# Reworking a nanobody against BioC

The target is the malonyl-CoA O-methyltransferase BioC.

Target sequence: MLLSHDLPPSPWVARWSHLLAPGATVLDVACGAGRHMQWFAQRGHAATGVDRAPEAIASASRFGHAMLADIEDGPWPFAGQLFGAVVVTNYLWRARLPDIVAAVAPGGVLLYETFAAGNESVGKPSRPDFLLQPGELLAACAGLRVVAYEDGFLADPERFVQRIAAVRPPEGLARSPLRYPL

Starting nanobody, numbered sequentially along the chain: QVQLVETGGGLVQAGGSLRLSCVASGGISSILQMGWFRQAPGKERDFVAGINLKDDISYYQDSVKGRFTISRDNAKNTVYLQMNSLKPEDTAVYYCKAVPSTSGVVAPNKQVWGRGTLVTVSS

The two are predicted to dock like this:
Amino acid sequence: MLLSHDLPPSPWVARWSHLLAPGATVLDVACGAGRHMQWFAQRGHAATGVDRAPEAIASASRFGHAMLADIEDGPWPFAGQLFGAVVVTNYLWRARLPDIVAAVAPGGVLLYETFAAGNESVGKPSRPDFLLQPGELLAACAGLRVVAYEDGFLADPERFVQRIAAVRPPEGLARSPLRYPL
Amino acid sequence: QVQLVETGGGLVQAGGSLRLSCVASGGISSILQMGWFRQAPGKERDFVAGINLKDDISYYQDSVKGRFTISRDNAKNTVYLQMNSLKPEDTAVYYCKAVPSTSGVVAPNKQVWGRGTLVTVSS
């Protein structure tokens, strides 16, 4: 398996990336070697990544600001800071879901995809701690406008996933209803 | 507080060249990225070119690759956009953007835009 920044972006992230405002800042949570940071930087977005792995951060720093931190232990490193998009793939630490959602700026987007219950029947991760329960991302995003949500099975490779694209409405009054293209 | 001033816009014939400059001033700290966007009438602001100031890696919209070059002068906190082989569809207001690295994190409200410079390419 390729674990480098040369891996393509998640198809979910690419599919819904048009929801981002031009030049929007991006936080990539558990960014690894920076495949999403690179993909967004190539499209004019300033990317910030956070990961606990030093070798991943060494690679990711080529594509933006890459912070070495363990967000499962210690304070949330981005308190009081907001991003035009927050991107999370293949990562779940439930204690941090509120902080991750709160990091989405007004007018910003959350793109989140990870393994769901049932995945223990087809591979790893298999521990309940790493698997989203039915509806869990919907509940975590209760304060956001959900544009797209899937909770199901993908065959290639086989995996149970839950994934969401949700927006935080911009502040202020709008003269017309906001349009979120599908 | 960072301020961006674009210069170098103007009227040019198709096939011609222009060089845009963006000077960053004010309460400058380390800048992570700088780049150029453009907005044609009736369209959304669109990415043109960007540069990561840590390692000089640059990125280009496909339609400008090979014609436009982004570069920088660290001593002057200036980023340039050399635009060659200009086409009428390059007509737009060109905006400079800077992403300060203060605190190591960028919020949408901390990203800085210039006021823009008009480029008109006549056929």

All the structures here, and every gain or loss in binding, are computational estimates rather than measurements.

## Design 1: positions 32 and 59

We put histidine in place of the binder's Leu32 and valine in place of Tyr59. Leu32, in CDR1, rests on the target's Gly64, and Tyr59, in CDR2, lies against helical Ala41 and Gln42. The predicted interaction is greatly weakened, and the binder cannot be placed with confidence. Valine may be too short to cover the helix, though the more polar histidine could also be responsible.

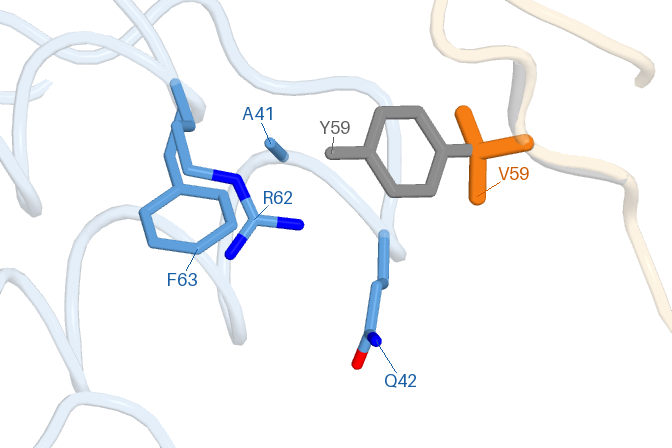
Valine in place of Tyr59, laid onto the earlier pose near the target's Ala41 and Gln42, with the old side chain gray, the new one orange and target residues blue. Throughout, dashed lines are the polar contacts of just the one model drawn; the description keeps to bonds found in a majority of the models.

## Design 2: positions 33, 54, 105 and 107

The binder takes tryptophan in place of Gln33, phenylalanine for Lys54, asparagine for Val105 and histidine for Ala107. Gln33 grazes the target's Ala41, His45, Ala46 and Phe63; the others brush Ser61, Gln81 and Leu82, respectively. The complex is predicted to be much less tight than the start, with no reliable pose. Such light contacts do not explain the loss.

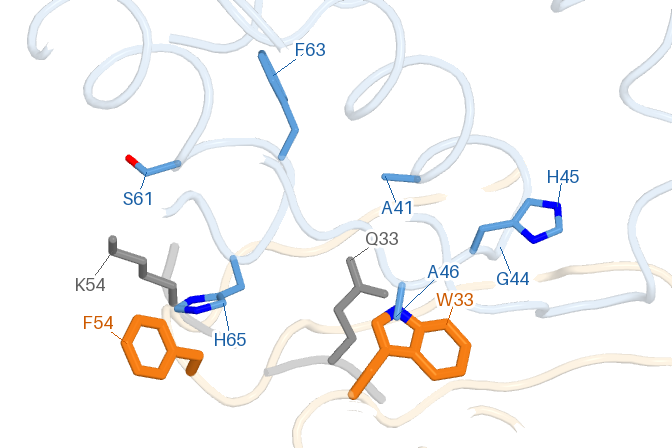
Tryptophan in place of Gln33 and phenylalanine in place of Lys54, near the target's Ala41, Ala46 and Ser61.

## Design 3: positions 32 and 59

Now glutamine goes in place of the binder's Leu32, which meets the target's Gly64, and tryptophan in place of Tyr59, which covers Ala41 and Gln42. Modelled binding is far worse than at the start, and the pose is uncertain. Keeping a ring at 59 is not enough here: the indole may be too broad, or glutamine may pack poorly.

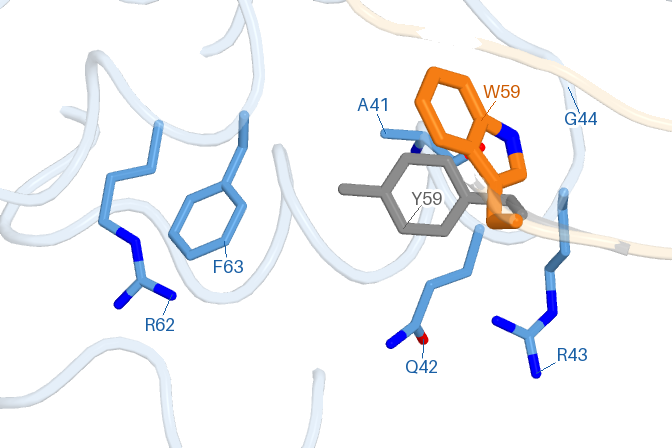
Tryptophan in place of Tyr59, laid onto the earlier pose beside the target's Ala41, Gln42 and Phe63.

## Design 4: positions 104 and 107

In CDR3 we have tyrosine in place of Gly104, which has no lasting target contact, and threonine in place of Ala107, which skims the target's Leu82. The binder is expected to lose much of its affinity and finds no convincing position. Glycine allows backbone angles that other residues resist, so loop shape is one possible cause.

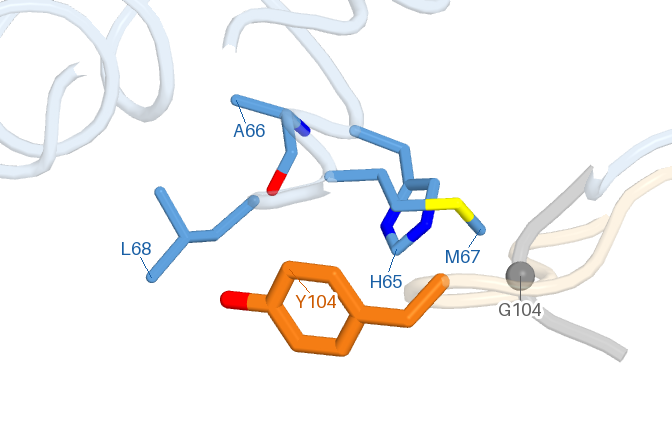
Tyrosine in place of Gly104, laid onto the earlier pose near the target's His65 and Met67.

## Design 5: positions 54, 59, 99 and 108

This binder has glutamate in place of Lys54, leucine for Tyr59, proline for Val99 and isoleucine for Pro108. On the target, Lys54 grazes Ser61, Tyr59 covers Ala41 and Gln42, Val99 meets Ala46, and Pro108 sits on Phe83 and Ala105. Predicted recognition deteriorates, though less steeply than in the preceding designs, and the pose is doubtful. Removing one proline and adding another could reshape CDR3, but the lost ring and reversed charge are also suspects.

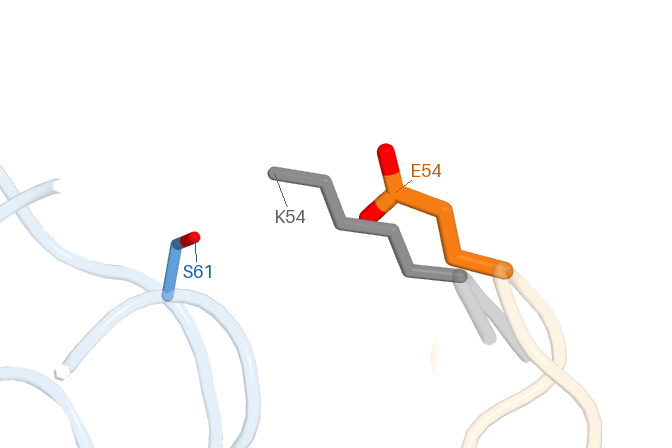
Glutamate in place of Lys54, laid onto the earlier pose next to the target's Ser61.

## Design 6: positions 33 and 59

We try isoleucine in place of the binder's Gln33, loosely touching the target around Ala46, and histidine in place of Tyr59, on Ala41 and Gln42. The computed interaction weakens sharply, with no dependable pose. Histidine is smaller and more polar than tyrosine and may cover this patch less well, although isoleucine's share is unknown.

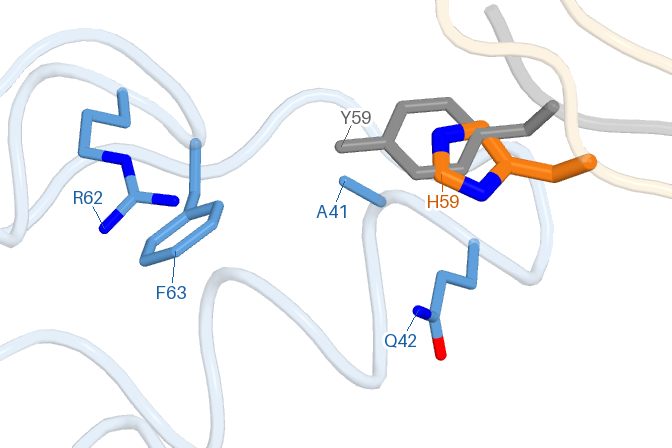
Histidine in place of Tyr59, with the target's Ala41, Gln42 and Phe63.

## Design 7: positions 59 and 104

Arginine goes in place of the binder's Tyr59, over the target's Ala41 and Gln42, and asparagine in place of Gly104, which makes no steady contact. This variant is predicted to bind much less tightly than the start, and its placement is unresolved. A positive charge near the target's Arg62 may be unwelcome, and CDR3 again loses its flexible glycine.

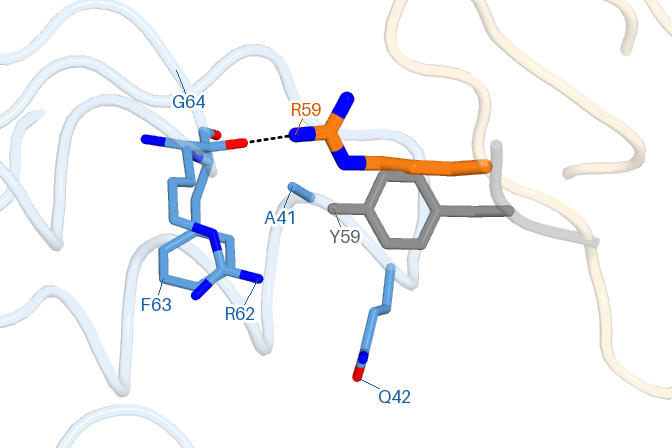
Arginine in place of Tyr59, near the target's Ala41, Gln42 and Arg62.

## Design 8: positions 57, 107, 108 and 111

The binder receives serine in place of both Ile57 and Ala107, alanine for Pro108 and glutamate for Gln111. The first two brush the target's Arg62 and Leu82, respectively. Pro108 rests on Phe83 and Ala105, while Gln111 lies against Thr25 and hydrogen-bonds to the Gly23 backbone. Predicted binding is far worse, without a trustworthy pose. Lost nonpolar surface and a looser CDR3 could both contribute.

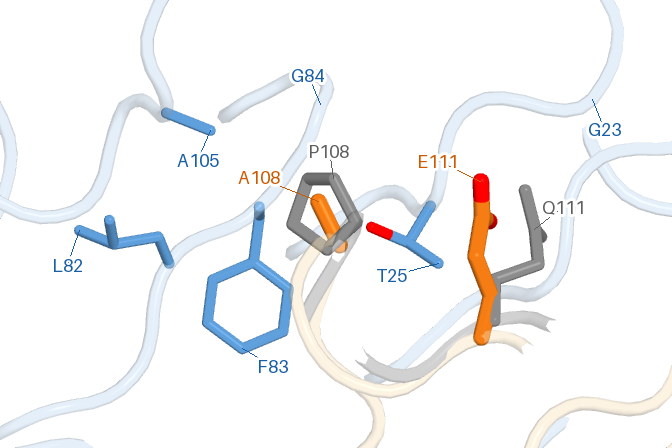
Alanine in place of Pro108 and glutamate in place of Gln111, near the target's Gly23, Thr25 and Phe83.

## Design 9: positions 32, 104, 106 and 107

Here the binder has glutamate in place of Leu32, asparagine for Gly104, phenylalanine for Val106 and valine for Ala107. Leu32 contacts the target's Gly64, Gly104 has no regular partner, and the other two skim Leu82. The expected loss in affinity is large, and no clear pose emerges. Burying a charge at 32 or crowding CDR3 might account for it.

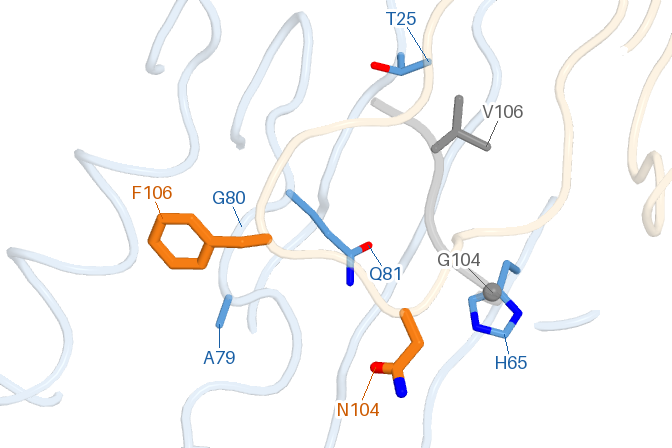
Phenylalanine in place of Val106 and asparagine in place of Gly104, laid onto the earlier pose near the target's His65 and Gln81.

## Design 10: positions 33, 105, 106 and 108

We put phenylalanine in place of the binder's Gln33, glycine in place of Val106, and threonine in place of both Val105 and Pro108. Pro108 sits on the target's Phe83 and Ala105; the others only graze the surface around Ala46, Gln81 and Leu82. Modelled recognition deteriorates severely, leaving the pose in doubt. Gaining a glycine and losing a proline may make CDR3 too floppy.

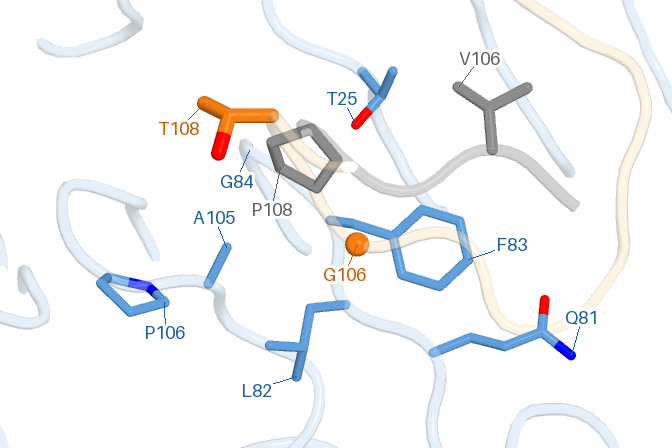
Threonine in place of Pro108 and glycine in place of Val106, laid onto the earlier pose by the target's Gln81, Leu82 and Phe83.

## Design 11: positions 52 and 106

The binder takes leucine in place of Asn52, which hydrogen-bonds to the backbone of the target's Arg62, and proline in place of Val106, which brushes Leu82. The predicted interaction is greatly strengthened, and both substitutions carry forward in the best design so far.

Leu52 now leans on the target's Phe63, and the binder's Lys54 gains a hydrogen bond to Ser61. Pro106 only skims His65 and Gln81. Nonpolar packing on Phe63 may be worth more than the old hydrogen bond, and proline may steady CDR3, but their contributions cannot be separated.

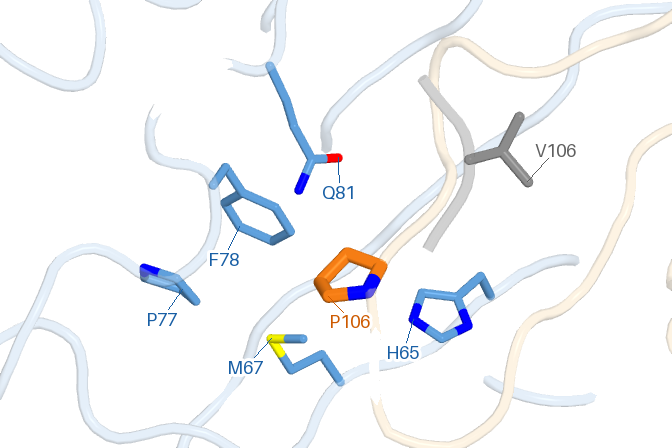
Proline in place of Val106, with the old binder laid onto the new pose near the target's His65 and Gln81.

## Design 12: positions 52, 55, 59 and 97

We add phenylalanine in place of both Leu52 and Tyr59, threonine for Asp55 and valine for Lys97. On the target, Leu52 meets Phe63, Tyr59 covers Ala41 and Gln42, Asp55 forms a salt bridge with Arg62, and Lys97 hydrogen-bonds to the Gly44 backbone. The complex is predicted to be less tight than design 11.

The pose shifts. Phe52 spreads over the target's Ala41, Phe63 and Gly64, and Phe59 also reaches Phe63, but Thr55 and Val97 make no lasting contact. The binder's Lys54 lets go of Ser61. The extra packing apparently fails to compensate, perhaps because the larger residue at 52 displaces the binder.

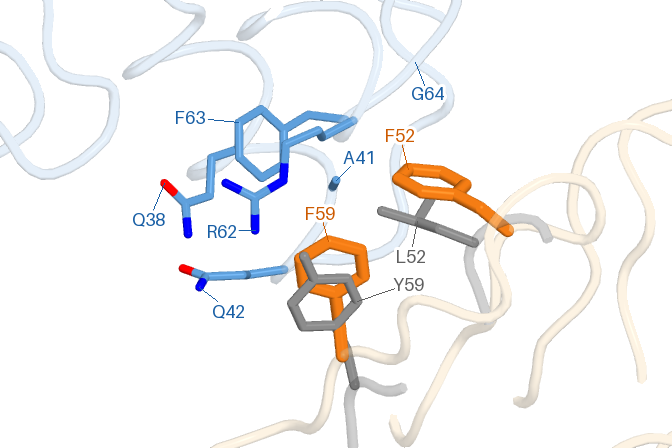
Phenylalanine in place of both Tyr59 and Leu52, around the target's Ala41, Gln42 and Phe63.

## Design 13: positions 33 and 106

Returning to design 11, we put tyrosine in place of Gln33, which grazes the target's His45, Ala46 and Ala47, and histidine in place of Pro106, which skims His65 and Gln81. Computed binding is far worse, with no credible pose. The light contacts explain little, though losing proline's restraint on the loop is a plausible cause.

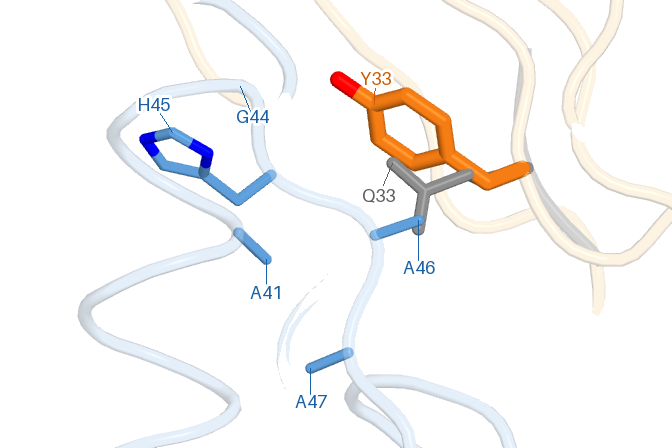
Tyrosine in place of Gln33, near the target's His45, Ala46 and Ala47.

## Design 14: positions 59 and 97

Again from design 11, phenylalanine goes in place of Tyr59, on the target's Ala41 and Gln42, and isoleucine in place of Lys97, bonded to the Gly44 backbone. The binder shows a large predicted gain in affinity and becomes the best design so far.

Phe59 keeps the helix contacts and adds the target's Phe63, while Ile97 merely brushes Gly23. The binder's Gln33, Arg45 and Leu52 gain packing on Ala46, Pro22 and Gly64, respectively. Dropping a hydroxyl and a charge may make the interface cheaper to bury and let it close up.

The Lys54 hydrogen bond, the Asp55 salt bridge and Gln111's packing on the target's Thr25 all go, as they did in design 12. That design also had Phe59, so its decline more likely involves Phe52, Thr55 or Val97.

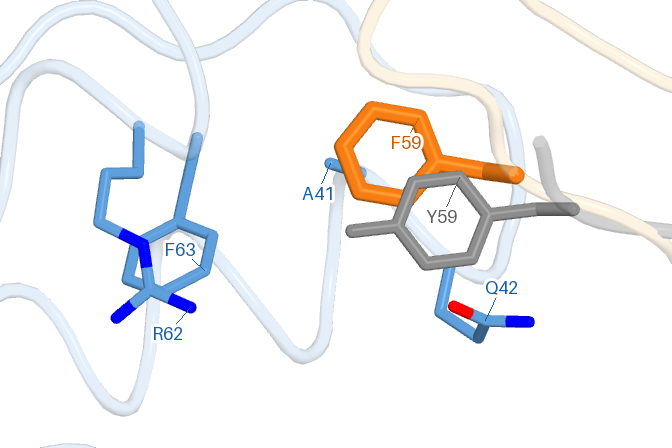
Phenylalanine in place of Tyr59, with the target's Ala41, Gln42 and Phe63.

## Design 15: positions 59 and 111

We restore tyrosine in place of the binder's Phe59, which covers the target's Ala41, Gln42 and Phe63, and put glutamate in place of Gln111, which hydrogen-bonds to the Gly23 backbone. Predicted recognition falls far below that of design 14, and the pose becomes unreliable. The hydroxyl may no longer fit the closer packing, though glutamate also lacks glutamine's hydrogen-bond donor.

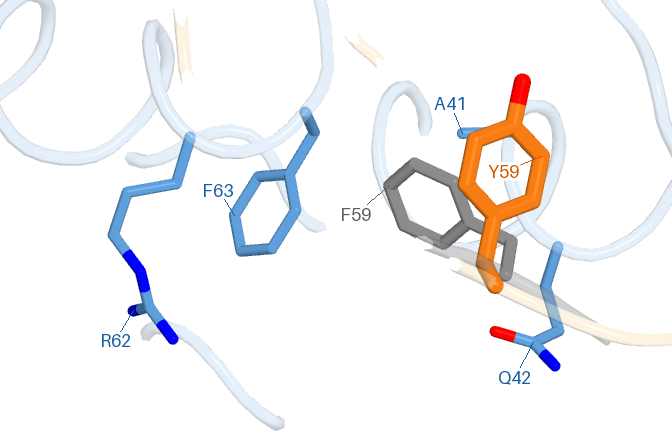
Tyrosine in place of Phe59, laid onto the earlier pose beside the target's Ala41, Gln42 and Phe63.

## Design 16: positions 57, 106, 109 and 111

This binder has aspartate in place of Ile57, phenylalanine for Pro106, isoleucine for Asn109 and leucine for Gln111. In design 14, Ile57 lies on the target's Arg62, Pro106 rests on Gln81 with a backbone hydrogen bond to His65, and Gln111 bonds to Gly23. Asn109 hydrogen-bonds to Thr25, Gln81 and Leu82 and sits against Phe83.

The modelled interaction is much weakened, with no secure pose. Nonpolar side chains cannot replace the amide hydrogen bonds at 109 and 111, so CDR3 may lose its anchoring.

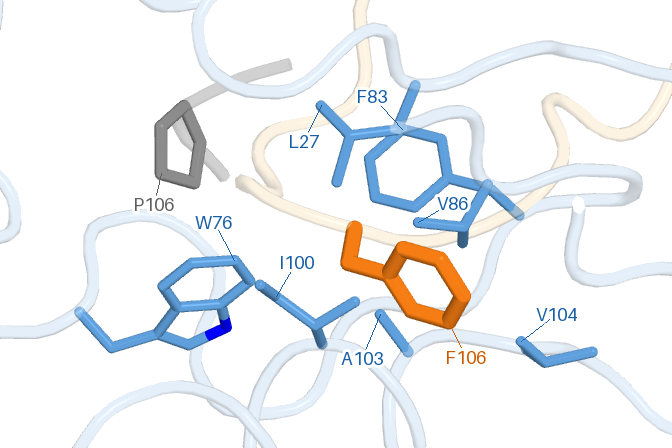
Phenylalanine in place of Pro106, laid onto the earlier pose near the target's Trp76 and Phe83.

## Design 17: positions 33, 103, 107 and 111

The binder takes tryptophan in place of Gln33, threonine for Ser103, serine for Ala107 and glutamate for Gln111. Gln33 meets the target's Ala46, Ser103 has no steady partner, and Gln111 bonds to Gly23. Ala107 lies against Thr48, Phe78 and Phe83, with a backbone hydrogen bond to Gln81. The complex is predicted to be tighter than design 14, making this the best design so far, with all four substitutions kept.

Trp33 spans the target's Ala41, Gly44 and Ala46, whose small or absent side chains leave room for a flat indole. Glu111 rests on Gly23, and the binder's Leu32 and Val99 pick up His65 and Thr25. Thr103 and Ser107 make no lasting contact, and Val105 and Pro106 release Gln81.

Tryptophan is the likeliest contributor, though it is not isolated, and its presence in design 2 suggests that context matters. Since glutamate is tolerated here, suspicion in design 15 shifts toward Tyr59.

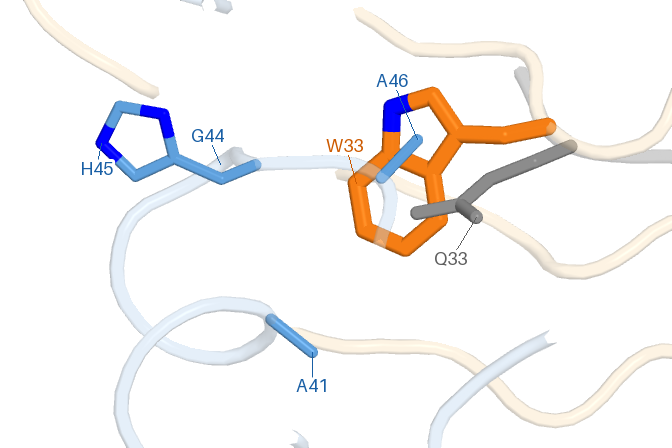
Tryptophan in place of Gln33, with the target's Ala41, Gly44 and Ala46.

## Design 18: positions 59 and 111

We put isoleucine in place of the binder's Phe59, over the target's Ala41, Gln42 and Phe63, and tyrosine in place of Glu111, against Gly23. Predicted binding is far worse than for design 17, and the pose is uncertain. Branched isoleucine probably cannot span the patch as a phenyl ring does, although tyrosine could also crowd Gly23.

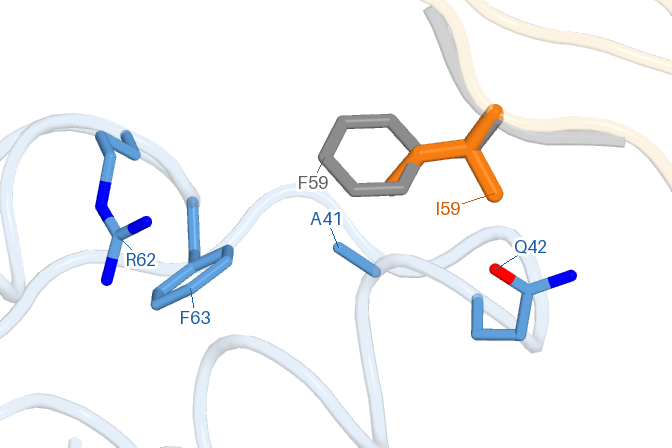
Isoleucine in place of Phe59, laid onto the earlier pose near the target's Ala41, Gln42 and Phe63.

## What this surface asks of a binder

Design 17 is the best overall, with a confidently modelled interface and predicted binding far better than the start.

Final sequence: QVQLVETGGGLVQAGGSLRLSCVASGGISSILWMGWFRQAPGKERDFVAGILLKDDISFYQDSVKGRFTISRDNAKNTVYLQMNSLKPEDTAVYYCIAVPSTTGVPSPNKEVWGRGTLVTVSS

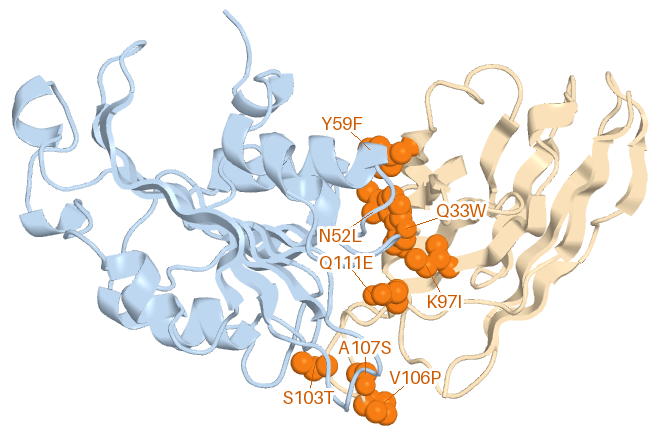
The whole final complex, with the target pale blue, the binder pale orange and the side chains that differ from the start as orange spheres.

The predictions favor nonpolar cover for the target's Ala41, Gln42, Gly44, Ala46 and Phe63, supplied by tryptophan at binder position 33, leucine at 52 and phenylalanine at 59. Leu32, Ile57 and Val99 extend the packing. Framework Phe37, Arg45, Phe47 and Trp113 cover the target's Pro22, Gly23 and Gln42 to Gly44, and were never varied.

In CDR3, they favor isoleucine at 97, proline at 106 and retaining Gly104, Pro108 and Asn109, whose hydrogen bonds reach the target's Thr25 and Gln81. Position 111 accommodates glutamine or glutamate beside Gly23.

Since substitutions always came in groups, the cautions are inferences too. The predictions argue against polar residues at 32, aliphatic, charged or larger residues at 59, bulky rings at 106, and trading the CDR3 amides for hydrophobic side chains.